Mutating a minibinder against a DUF5655 domain-containing protein

The target was a DUF5655 domain-containing protein from Oscillospiraceae.

Target sequence: MTAQVLEFLGGNPGRTALFEAMERVISELGDCELSVAKTQISWGNPFKFAFLSNPPRSLVRQGRAEDCLLLSFGLDHREEHPRIAAAANPYPDRWTHHVVLAEPGDIDETVKNWLECGYIFAKLKKRRR

Starting binder: MDKKVYEKASKIFADVLRENGLEPSRKAWREAVKEAKKKVDDPEEAEQFLRLLFMMQGVDVYQ

Folding the sequences together gives this model.
Amino acid sequence: MTAQVLEFLGGNPGRTALFEAMERVISELGDCELSVAKTQISWGNPFKFAFLSNPPRSLVRQGRAEDCLLLSFGLDHREEHPRIAAAANPYPDRWTHHVVLAEPGDIDETVKNWLECGYIFAKLKKRRR
Amino acid sequence: MDKKVYEKASKIFADVLRENGLEPSRKAWREAVKEAKKKVDDPEEAEQFLRLLFMMQGVDVYQ
């Protein structure tokens, strides 16, 4: 784990467990690279397909927002599921989705499937330019 | 209530992009923030969502 990732996680054990669970799922998708910014972590190859950021307080139903992370990912369609806290369609055929992660078990088969779809969608976007 | 701020932010995002030729830019970002301050009761939270949406499009809004 890099110093930049540690700084983003702020030494928070819950967020660290979430990040480690995400890393395991992301590593199974194929080649990609992690990028760290001030307020988010992202994965891409090279188009970014998944992001971890601080959740807006209004999206956190239970617990403390500082113990959660917001997962964001892009798909070519609108996914309808109770786990999706919010979604937006800023371009034709591009939907962003947001899921609040509160514990490692939230990164389950449903989330893994979304990340796989997002990974594939991002690679197709690169091929189209 | 909490989804309404995101819905307003995403509409502002889409409208501003359309007005800027679908080009996500720092100019579009500044316009989107300005619109949020006019249209949304909680512009700070709307700005947080707009920041995320622009960053996902490759626009670095942090300096």
């Amino acid at each position: 784990m890099t110093a930049q990732v540690l700084e983003f996680l702020g030494g928070n054990p819950g967020r660290t467990a979430l990040f480690e669970a995400m890393e395991r799922v992301i590593s199974e998708l194929g080649d990609c690279e992690l990028s760290v910014a001030k307020t988010q972590i992202s994965w891409g190859n090279p188009f970014k397909f998944a992001f971890l950021s601080n959740p807006p307080r209004s999206l956190v139903r239970q617990g403390r927002a500082e113990d959660c992370l917001l997962l964001s990912f892009g798909l070519d369609h609108r996914e309808e599921h109770p786990r999706i806290a919010a979604a937006a369609n800023p371009y034709p055929d591009r939907w962003t989705h947001h899921v609040v992660l509160a514990e490692p078990g939230d990164i389950d088969e449903t989330v893994k499937n979304w990340l796989e779809c997002g990974y594939i969608f991002a690679k197709l976007k690169k091929r189209r330019r | 209530m909490d989804k309404k701020v995101y819905e307003k932010a995403s509409k502002i995002f889409a409208d501003v992009l359309r007005e800027n030729g679908l080009e996500p830019s720092r100019k579009a970002w500044r316009e989107a923030v300005k619109e949020a301050k006019k249209k949304v009761d909680d512009p700070e939270e709307a700005e947080q969502f707009l920041r995320l949406l622009f960053m996902m499009q490759g626009v670095d809004v942090y300096q």

All structures and effects described here were predicted by computer, and none was tested in the lab.

The first mutant changed binder tyrosine 6 to tryptophan and tyrosine 62 to leucine. Tyr6 had rested on target residues Ala86 to Ala88 and His98, hydrogen bonding to Ala88's backbone and to His98, while Tyr62 lay against target Thr39. With these mutations, the predicted association seemed to hold. Trp6 traded the old hydrogen bonds for one to the target's Ala87 backbone, perhaps a fair exchange, and Leu62 only grazed the target. The starting design remained the parent, the best design so far.

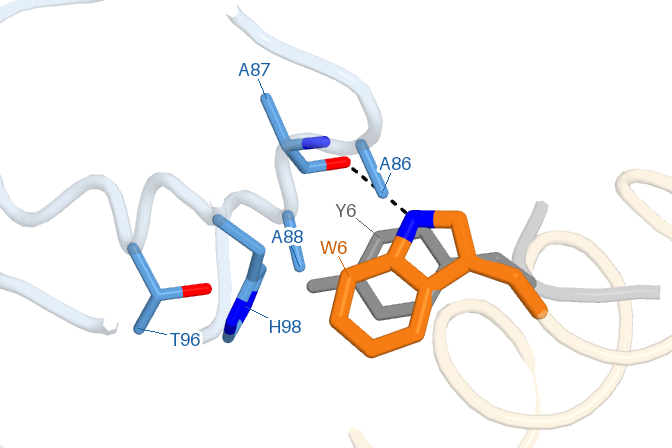
Tyrosine 6 to tryptophan near target Ala86, Ala87, Ala88 and His98, with the old side chain gray, the new one orange and target residues blue. Throughout, dashed lines are the polar contacts of just the one model drawn; only those that persist from model to model count as bonds in the text.

Next, binder glutamate 45 went to lysine, glutamine 48 to glutamate and methionine 55 to asparagine. Glu45 had hydrogen bonded to target Ser58, Gln48 had touched target Pro56, and Met55 target Gln40. This mutant was expected to roughly equal the parent in binding, and was not kept. The binder shifted, and Glu48 hydrogen bonded to target Ser58 and the Arg57 backbone, possibly covering for the lost Glu45.

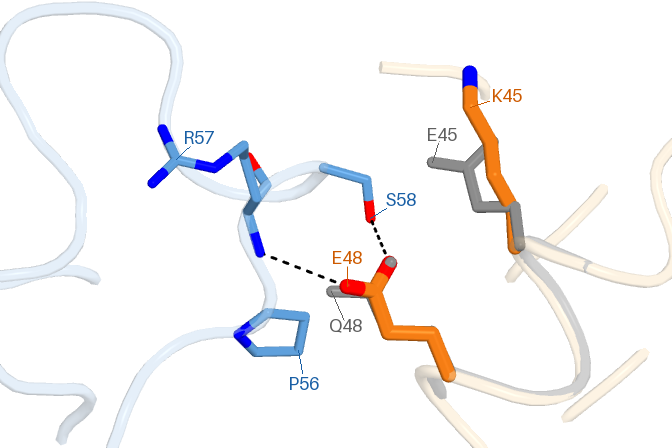
Glutamine 48 to glutamate and glutamate 45 to lysine near target Pro56, Arg57 and Ser58, with the old binder laid onto the new pose.

Binder methionine 56 to tryptophan was paired with tyrosine 62 to leucine. Met56 had nestled against target Phe51, Ser72, Phe73 and Thr96, and Tyr62 against Thr39. The call for this pair was that predicted binding went down. No reliable docked arrangement emerged. Since Leu62 had been tolerated earlier, the likelier cause was a rigid indole too bulky for the methionine's niche.

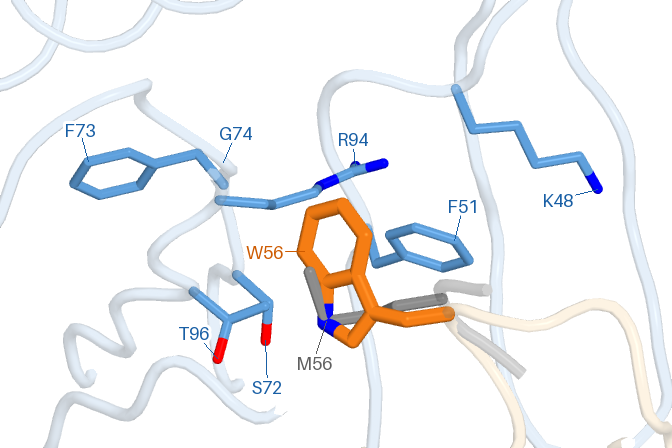
Methionine 56 to tryptophan among target Phe51, Ser72, Phe73 and Thr96.

Binder aspartate 2, which had no lasting target contact, then went to asparagine, and methionine 56, in that same niche, to proline. The modelled association deteriorated, and again the binder could not be placed with confidence. Proline lacks a backbone NH and methionine's reach, so it may have disturbed both the third helix and its packing.

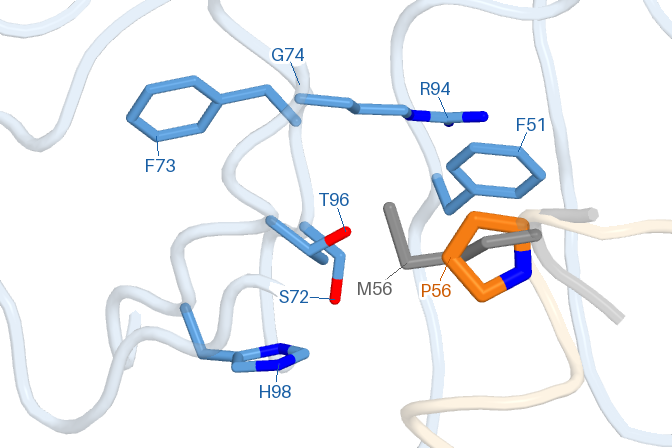
Methionine 56 to proline near target Phe51, Ser72, Phe73 and Thr96.

Another mutant took binder leucine 17 to tyrosine and tyrosine 62 to glutamate. The old residues had touched target Tyr91 and Thr39, respectively. Given these mutations, it was expected to surpass the parent in binding, and it became the new parent. Tyr17 stayed on target Tyr91, while Glu62 lay along the target's Ala37 to Thr39 loop, hydrogen bonding to its backbone and to Thr39. A carboxylate suits a loop with exposed NH and hydroxyl groups, though either mutation could have supplied the gain.

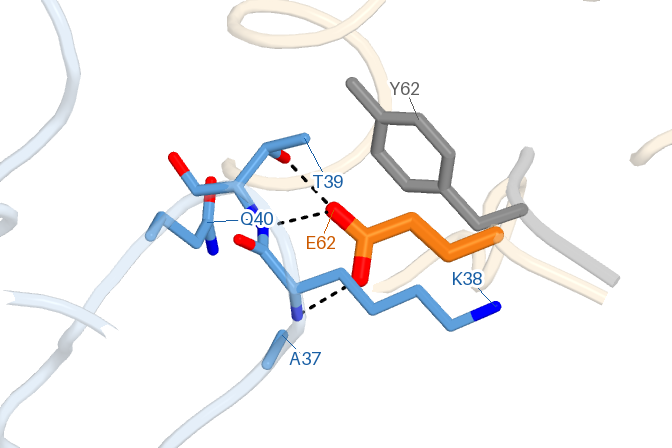
Tyrosine 62 to glutamate beside target Ala37, Lys38 and Thr39.

On this parent, binder methionine 55 went to asparagine, glutamine 57 to aspartate and glutamate 62 to tryptophan. Met55 had leaned on target Gln40, Gln57 had brushed target Arg94, and Glu62 had held the Thr39 loop. Here, the prediction was for weaker binding. Asn55 hydrogen bonded to target Gln40 and Asp57 formed a salt bridge with target Arg94, but Trp62 gave up the hydrogen bonds to the loop, which may have outweighed those additions.

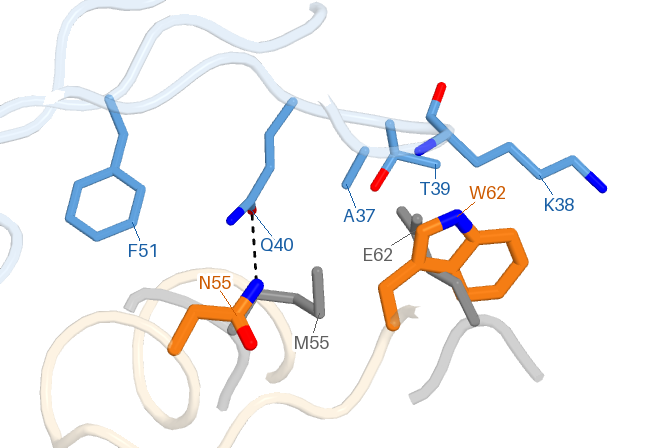
Glutamate 62 to tryptophan and methionine 55 to asparagine near target Ala37, Lys38, Thr39 and Gln40.

Binder aspartate 2 to asparagine, glutamine 57 to glutamate and glutamate 62 to tyrosine came next. Asp2 had skimmed target Ser58 and Arg61, Gln57 was near target Arg94, and Glu62 was bonded to the Thr39 loop. With this trio, the computed association seemed to weaken. Glu57 paired with target Arg94, but Tyr62 lacked the loop hydrogen bonds and Asn2 made no lasting contact. Either loss could have mattered.

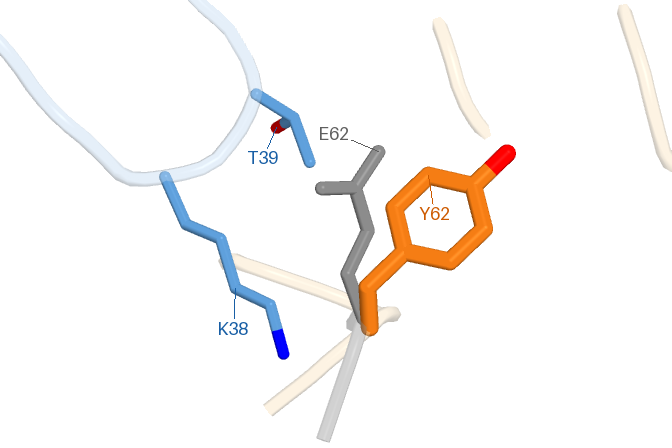
Glutamate 62 to tyrosine near target Lys38 and Thr39, with the old binder laid onto the new pose.

Then binder glutamine 48 went to glutamate, methionine 56 to proline and glutamine 57 to glutamate. In this parent, Gln48 touched target Pro56 and hydrogen bonded to the Asn54 backbone, Met56 sat by target Phe51, and Gln57 grazed Arg94. The mutant was expected to bind far less well than the parent, and no trustworthy complex was found. Both glutamates had appeared in docked mutants, so suspicion fell on the proline.

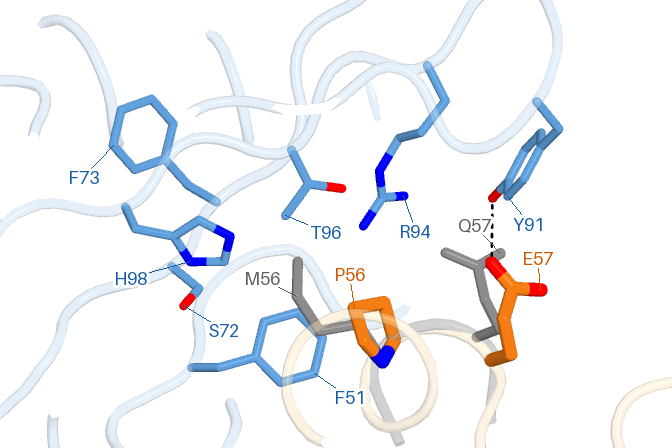
Methionine 56 to proline and glutamine 57 to glutamate near target Phe51, Tyr91, Arg94 and Thr96.

Binder glutamine 48 to tryptophan was combined with leucine 52 to glutamine and methionine 56 to valine. The originals had met target Asn54 and Pro56, His98, and the Phe51 niche, respectively. The call was a steep drop in predicted binding, with the binder's placement uncertain. Polar glutamine and short, branched valine may have spoiled the helix's hydrophobic face, though the added tryptophan could also have been responsible.

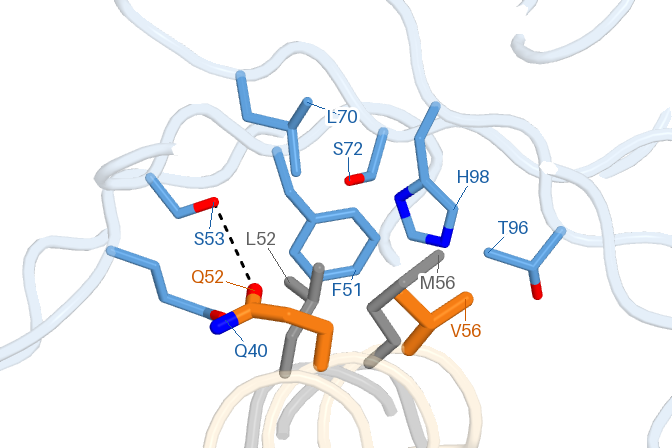
Methionine 56 to valine and leucine 52 to glutamine near target Phe51, Ser72, Thr96 and His98.

The following mutant changed binder aspartate 2 to leucine and glutamate 45 to serine. Asp2 had only skimmed the target, whereas Glu45 touched target Pro56 and hydrogen bonded to Ser58 and the backbone at Arg57 and Ser58. The modelled association appeared to deteriorate. Leu2 settled against target Ser58 and Leu59, and Ser45 still bonded to Ser58, but it lost the backbone bonds, probably because it was too short.

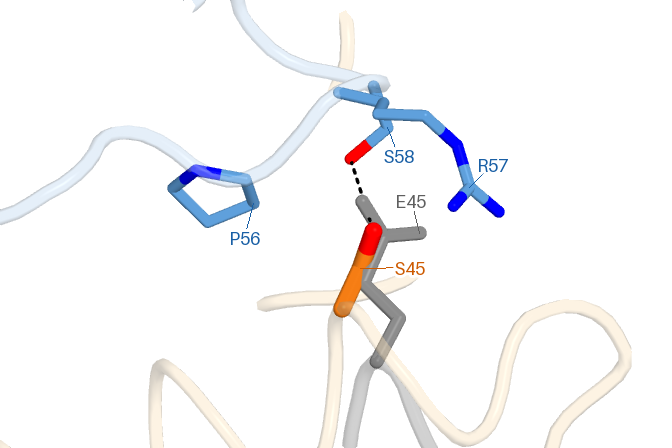
Glutamate 45 to serine near target Pro56, Arg57 and Ser58.

Binder phenylalanine 49 went to isoleucine, along with glutamine 57 to glutamate and glutamate 62 to tyrosine. Phe49 had covered target Pro56 and Leu59, Gln57 had grazed Arg94, and Glu62 had held the Thr39 loop. This mutant was expected to far surpass the parent in binding, and replaced it. Ile49 kept target Pro56, Glu57 bonded to target Tyr91 and Arg94, and Tyr62 to Thr39. Binder Tyr6 now reached target Leu59, and binder Asp2 bonded to Ser58. The same mutations at 57 and 62 had fared poorly alongside Asn2, so the difference lay in gaining Ile49, keeping Asp2, or both. The smaller isoleucine may have let the binder's N-terminal end settle closer.

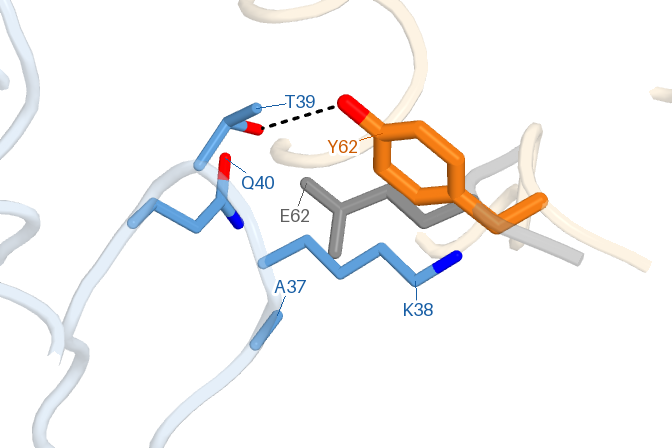
Glutamate 62 to tyrosine beside target Ala37, Lys38, Thr39 and Gln40.

From there, binder glutamate 45 went to aspartate and isoleucine 49 to valine. Both had touched target Pro56, and Glu45 had hydrogen bonded to Ser58. Predicted binding fell sharply, and no dependable docking was found. Each side chain lost just one carbon, suggesting that reach mattered on this patch.

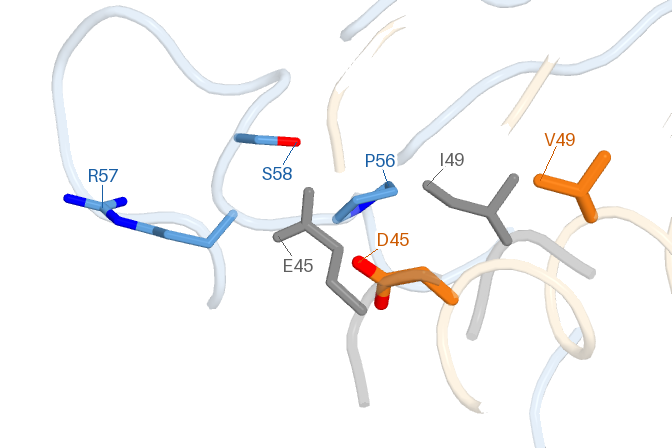
Glutamate 45 to aspartate and isoleucine 49 to valine near target Pro56, Arg57 and Ser58.

Binder glutamate 45 to methionine and methionine 55 to glycine altered the residues facing target Ser58 and Gln40. With these mutations, the modelled association seemed to deteriorate greatly. Met45 lay along target Pro56 to Ser58 without hydrogen bonding, and binder Asp2 also let go of Ser58. Gly55 bonded to target Gln40 through its backbone, but had no side chain to pack and may have loosened the helix.

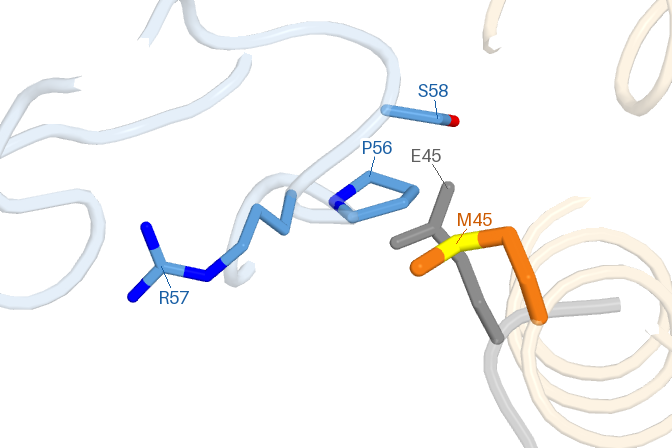
Glutamate 45 to methionine near target Pro56, Arg57 and Ser58.

Next came binder tyrosine 17 to tryptophan and leucine 53 to alanine. Tyr17 had rested on target Tyr91, and Leu53 had lightly touched target Ala88, Thr96 and His98. The mutant was expected to fall well short of the parent in binding. Trp17 hydrogen bonded to target Tyr91 and Ala53 met target Pro90 and Thr96, but the binder shifted, breaking the bonds from its Asp2 to Ser58 and its Tyr6 to His98. Adding bulk at one site while removing it at another may have tipped the binder.

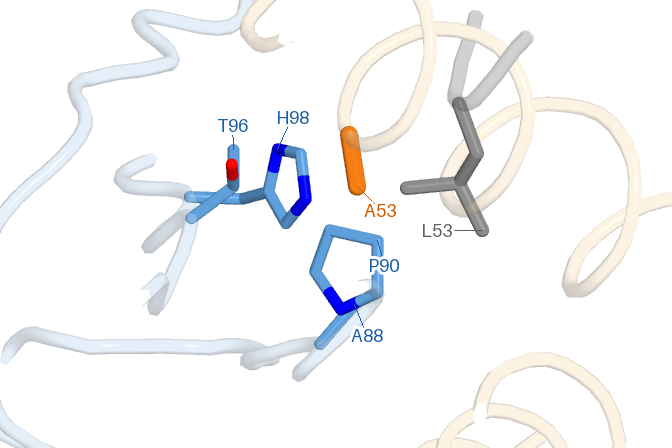
Leucine 53 to alanine near target Ala88, Pro90, Thr96 and His98.

Binder aspartate 2 and glutamate 57 were then each changed to glutamine. Asp2 had bonded to target Ser58 through its backbone, and Glu57 to target Tyr91 and Arg94. The call for this pair was lower predicted binding. Gln2 hardly reached target Ser58, and Gln57 lay on target Pro90 instead. A neutral amide cannot form the salt bridge to Arg94, which plausibly contributed.

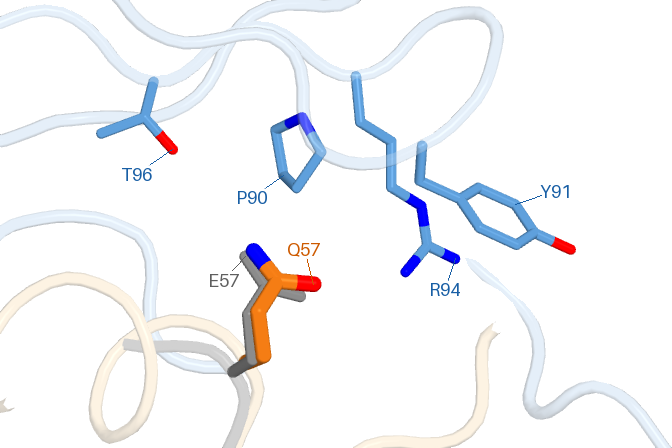
Glutamate 57 to glutamine near target Pro90, Tyr91 and Arg94.

Binder tyrosine 17 to aspartate and glutamate 45 to lysine replaced the partners of target Tyr91 and Ser58. The computed association seemed to weaken drastically, leaving no convincing complex. Aspartate offers little surface to an aromatic ring, and lysine cannot accept hydrogen bonds as glutamate did. Unlike the earlier Lys45 mutant, this one had no Glu48 that might compensate.

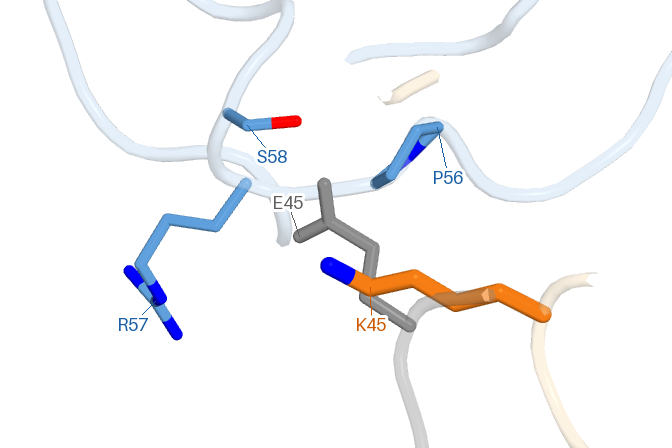
Glutamate 45 to lysine near target Pro56, Arg57 and Ser58.

Binder methionine 55 went to phenylalanine, methionine 56 to asparagine and glutamate 57 to tyrosine. They had touched target Gln40, the Phe51 niche, and Tyr91 and Arg94, respectively. This mutant was expected to about match the parent in binding, and the parent stayed. Phe55 spread over target Ala37, Gln40 and Phe51, Asn56 kept Phe51 and Thr96, and Tyr57 hydrogen bonded to Thr96. The new aromatic packing may have offset the lost salt bridge and the shorter residue at 56.

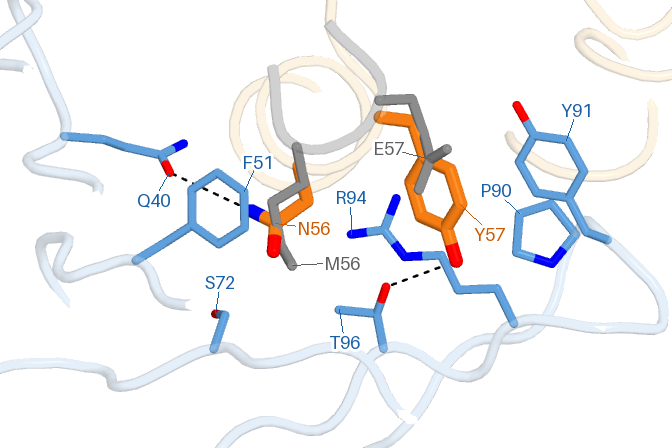
Methionine 56 to asparagine and glutamate 57 to tyrosine near target Phe51, Pro90, Arg94 and Thr96.

Binder tyrosine 17 to methionine was paired with methionine 55 to phenylalanine, at the positions touching target Tyr91 and Gln40. Here, predicted binding went up, and both mutations were kept. Met17 lay across target Pro90 and Tyr91, and Phe55 contacted target Ala37, Gln40, Lys48 and Phe51, this time with binder Met56 and Glu57 intact. Broader hydrophobic packing at either site probably helped, although binder Tyr62 lost its hydrogen bond to Thr39.

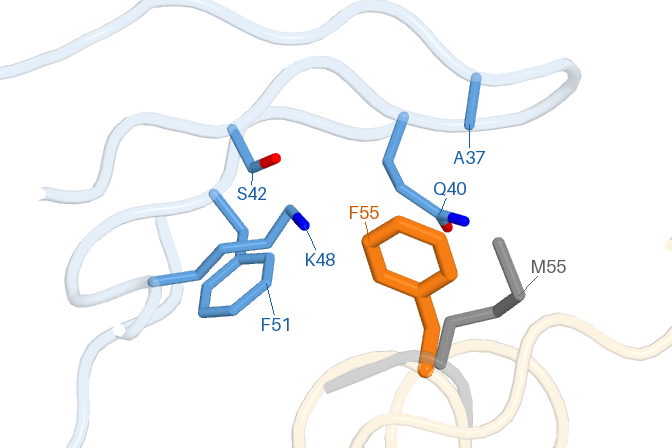
Methionine 55 to phenylalanine among target Ala37, Gln40, Lys48 and Phe51.

That mutant was the best overall, with a confidently modelled interface and far better predicted binding than the start. It differed from the starting binder at Met17, Ile49, Phe55 and Glu57.

Final binder: MDKKVYEKASKIFADVMRENGLEPSRKAWREAVKEAKKKVDDPEEAEQILRLLFFMEGVDVYQ

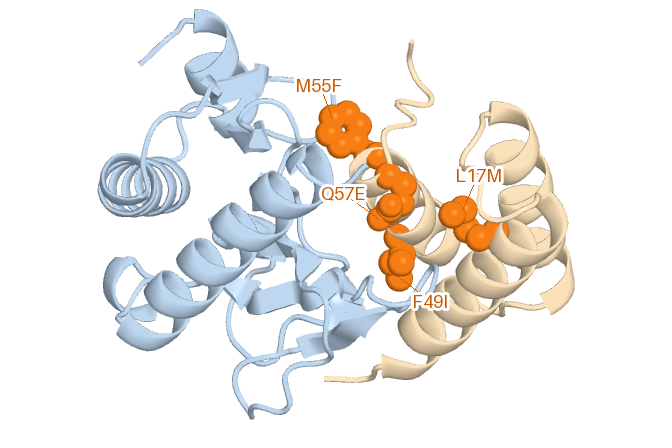
The whole final complex, with the target pale blue, the binder pale orange and side chains that differ from the start as orange spheres.

The predictions favored a largely hydrophobic third helix, with binder Phe55 and a flexible Met56 against target Phe51, Leu52 on His98, Leu53 by Thr96 and Ile49 on Pro56. On the first helix, they favored an aromatic residue at 6 over target Ala86 to His98's neighboring strand surface, and methionine or tyrosine at 17 against Tyr91. Around this packing they favored acidic binder residues: a full-length Glu45 and Asp2 at target Ser58, and Glu57 at Tyr91 and Arg94. Binder position 62 accommodated tyrosine, glutamate or leucine in different settings.

Because mutations always came in groups, the warnings are inferences. The predictions argued against proline, tryptophan or valine at binder position 56, glycine at 55, aspartate or tryptophan at 17, trimming Ile49 or Leu53, replacing Asp2, and removing Glu45 without another residue to take over its hydrogen bonds.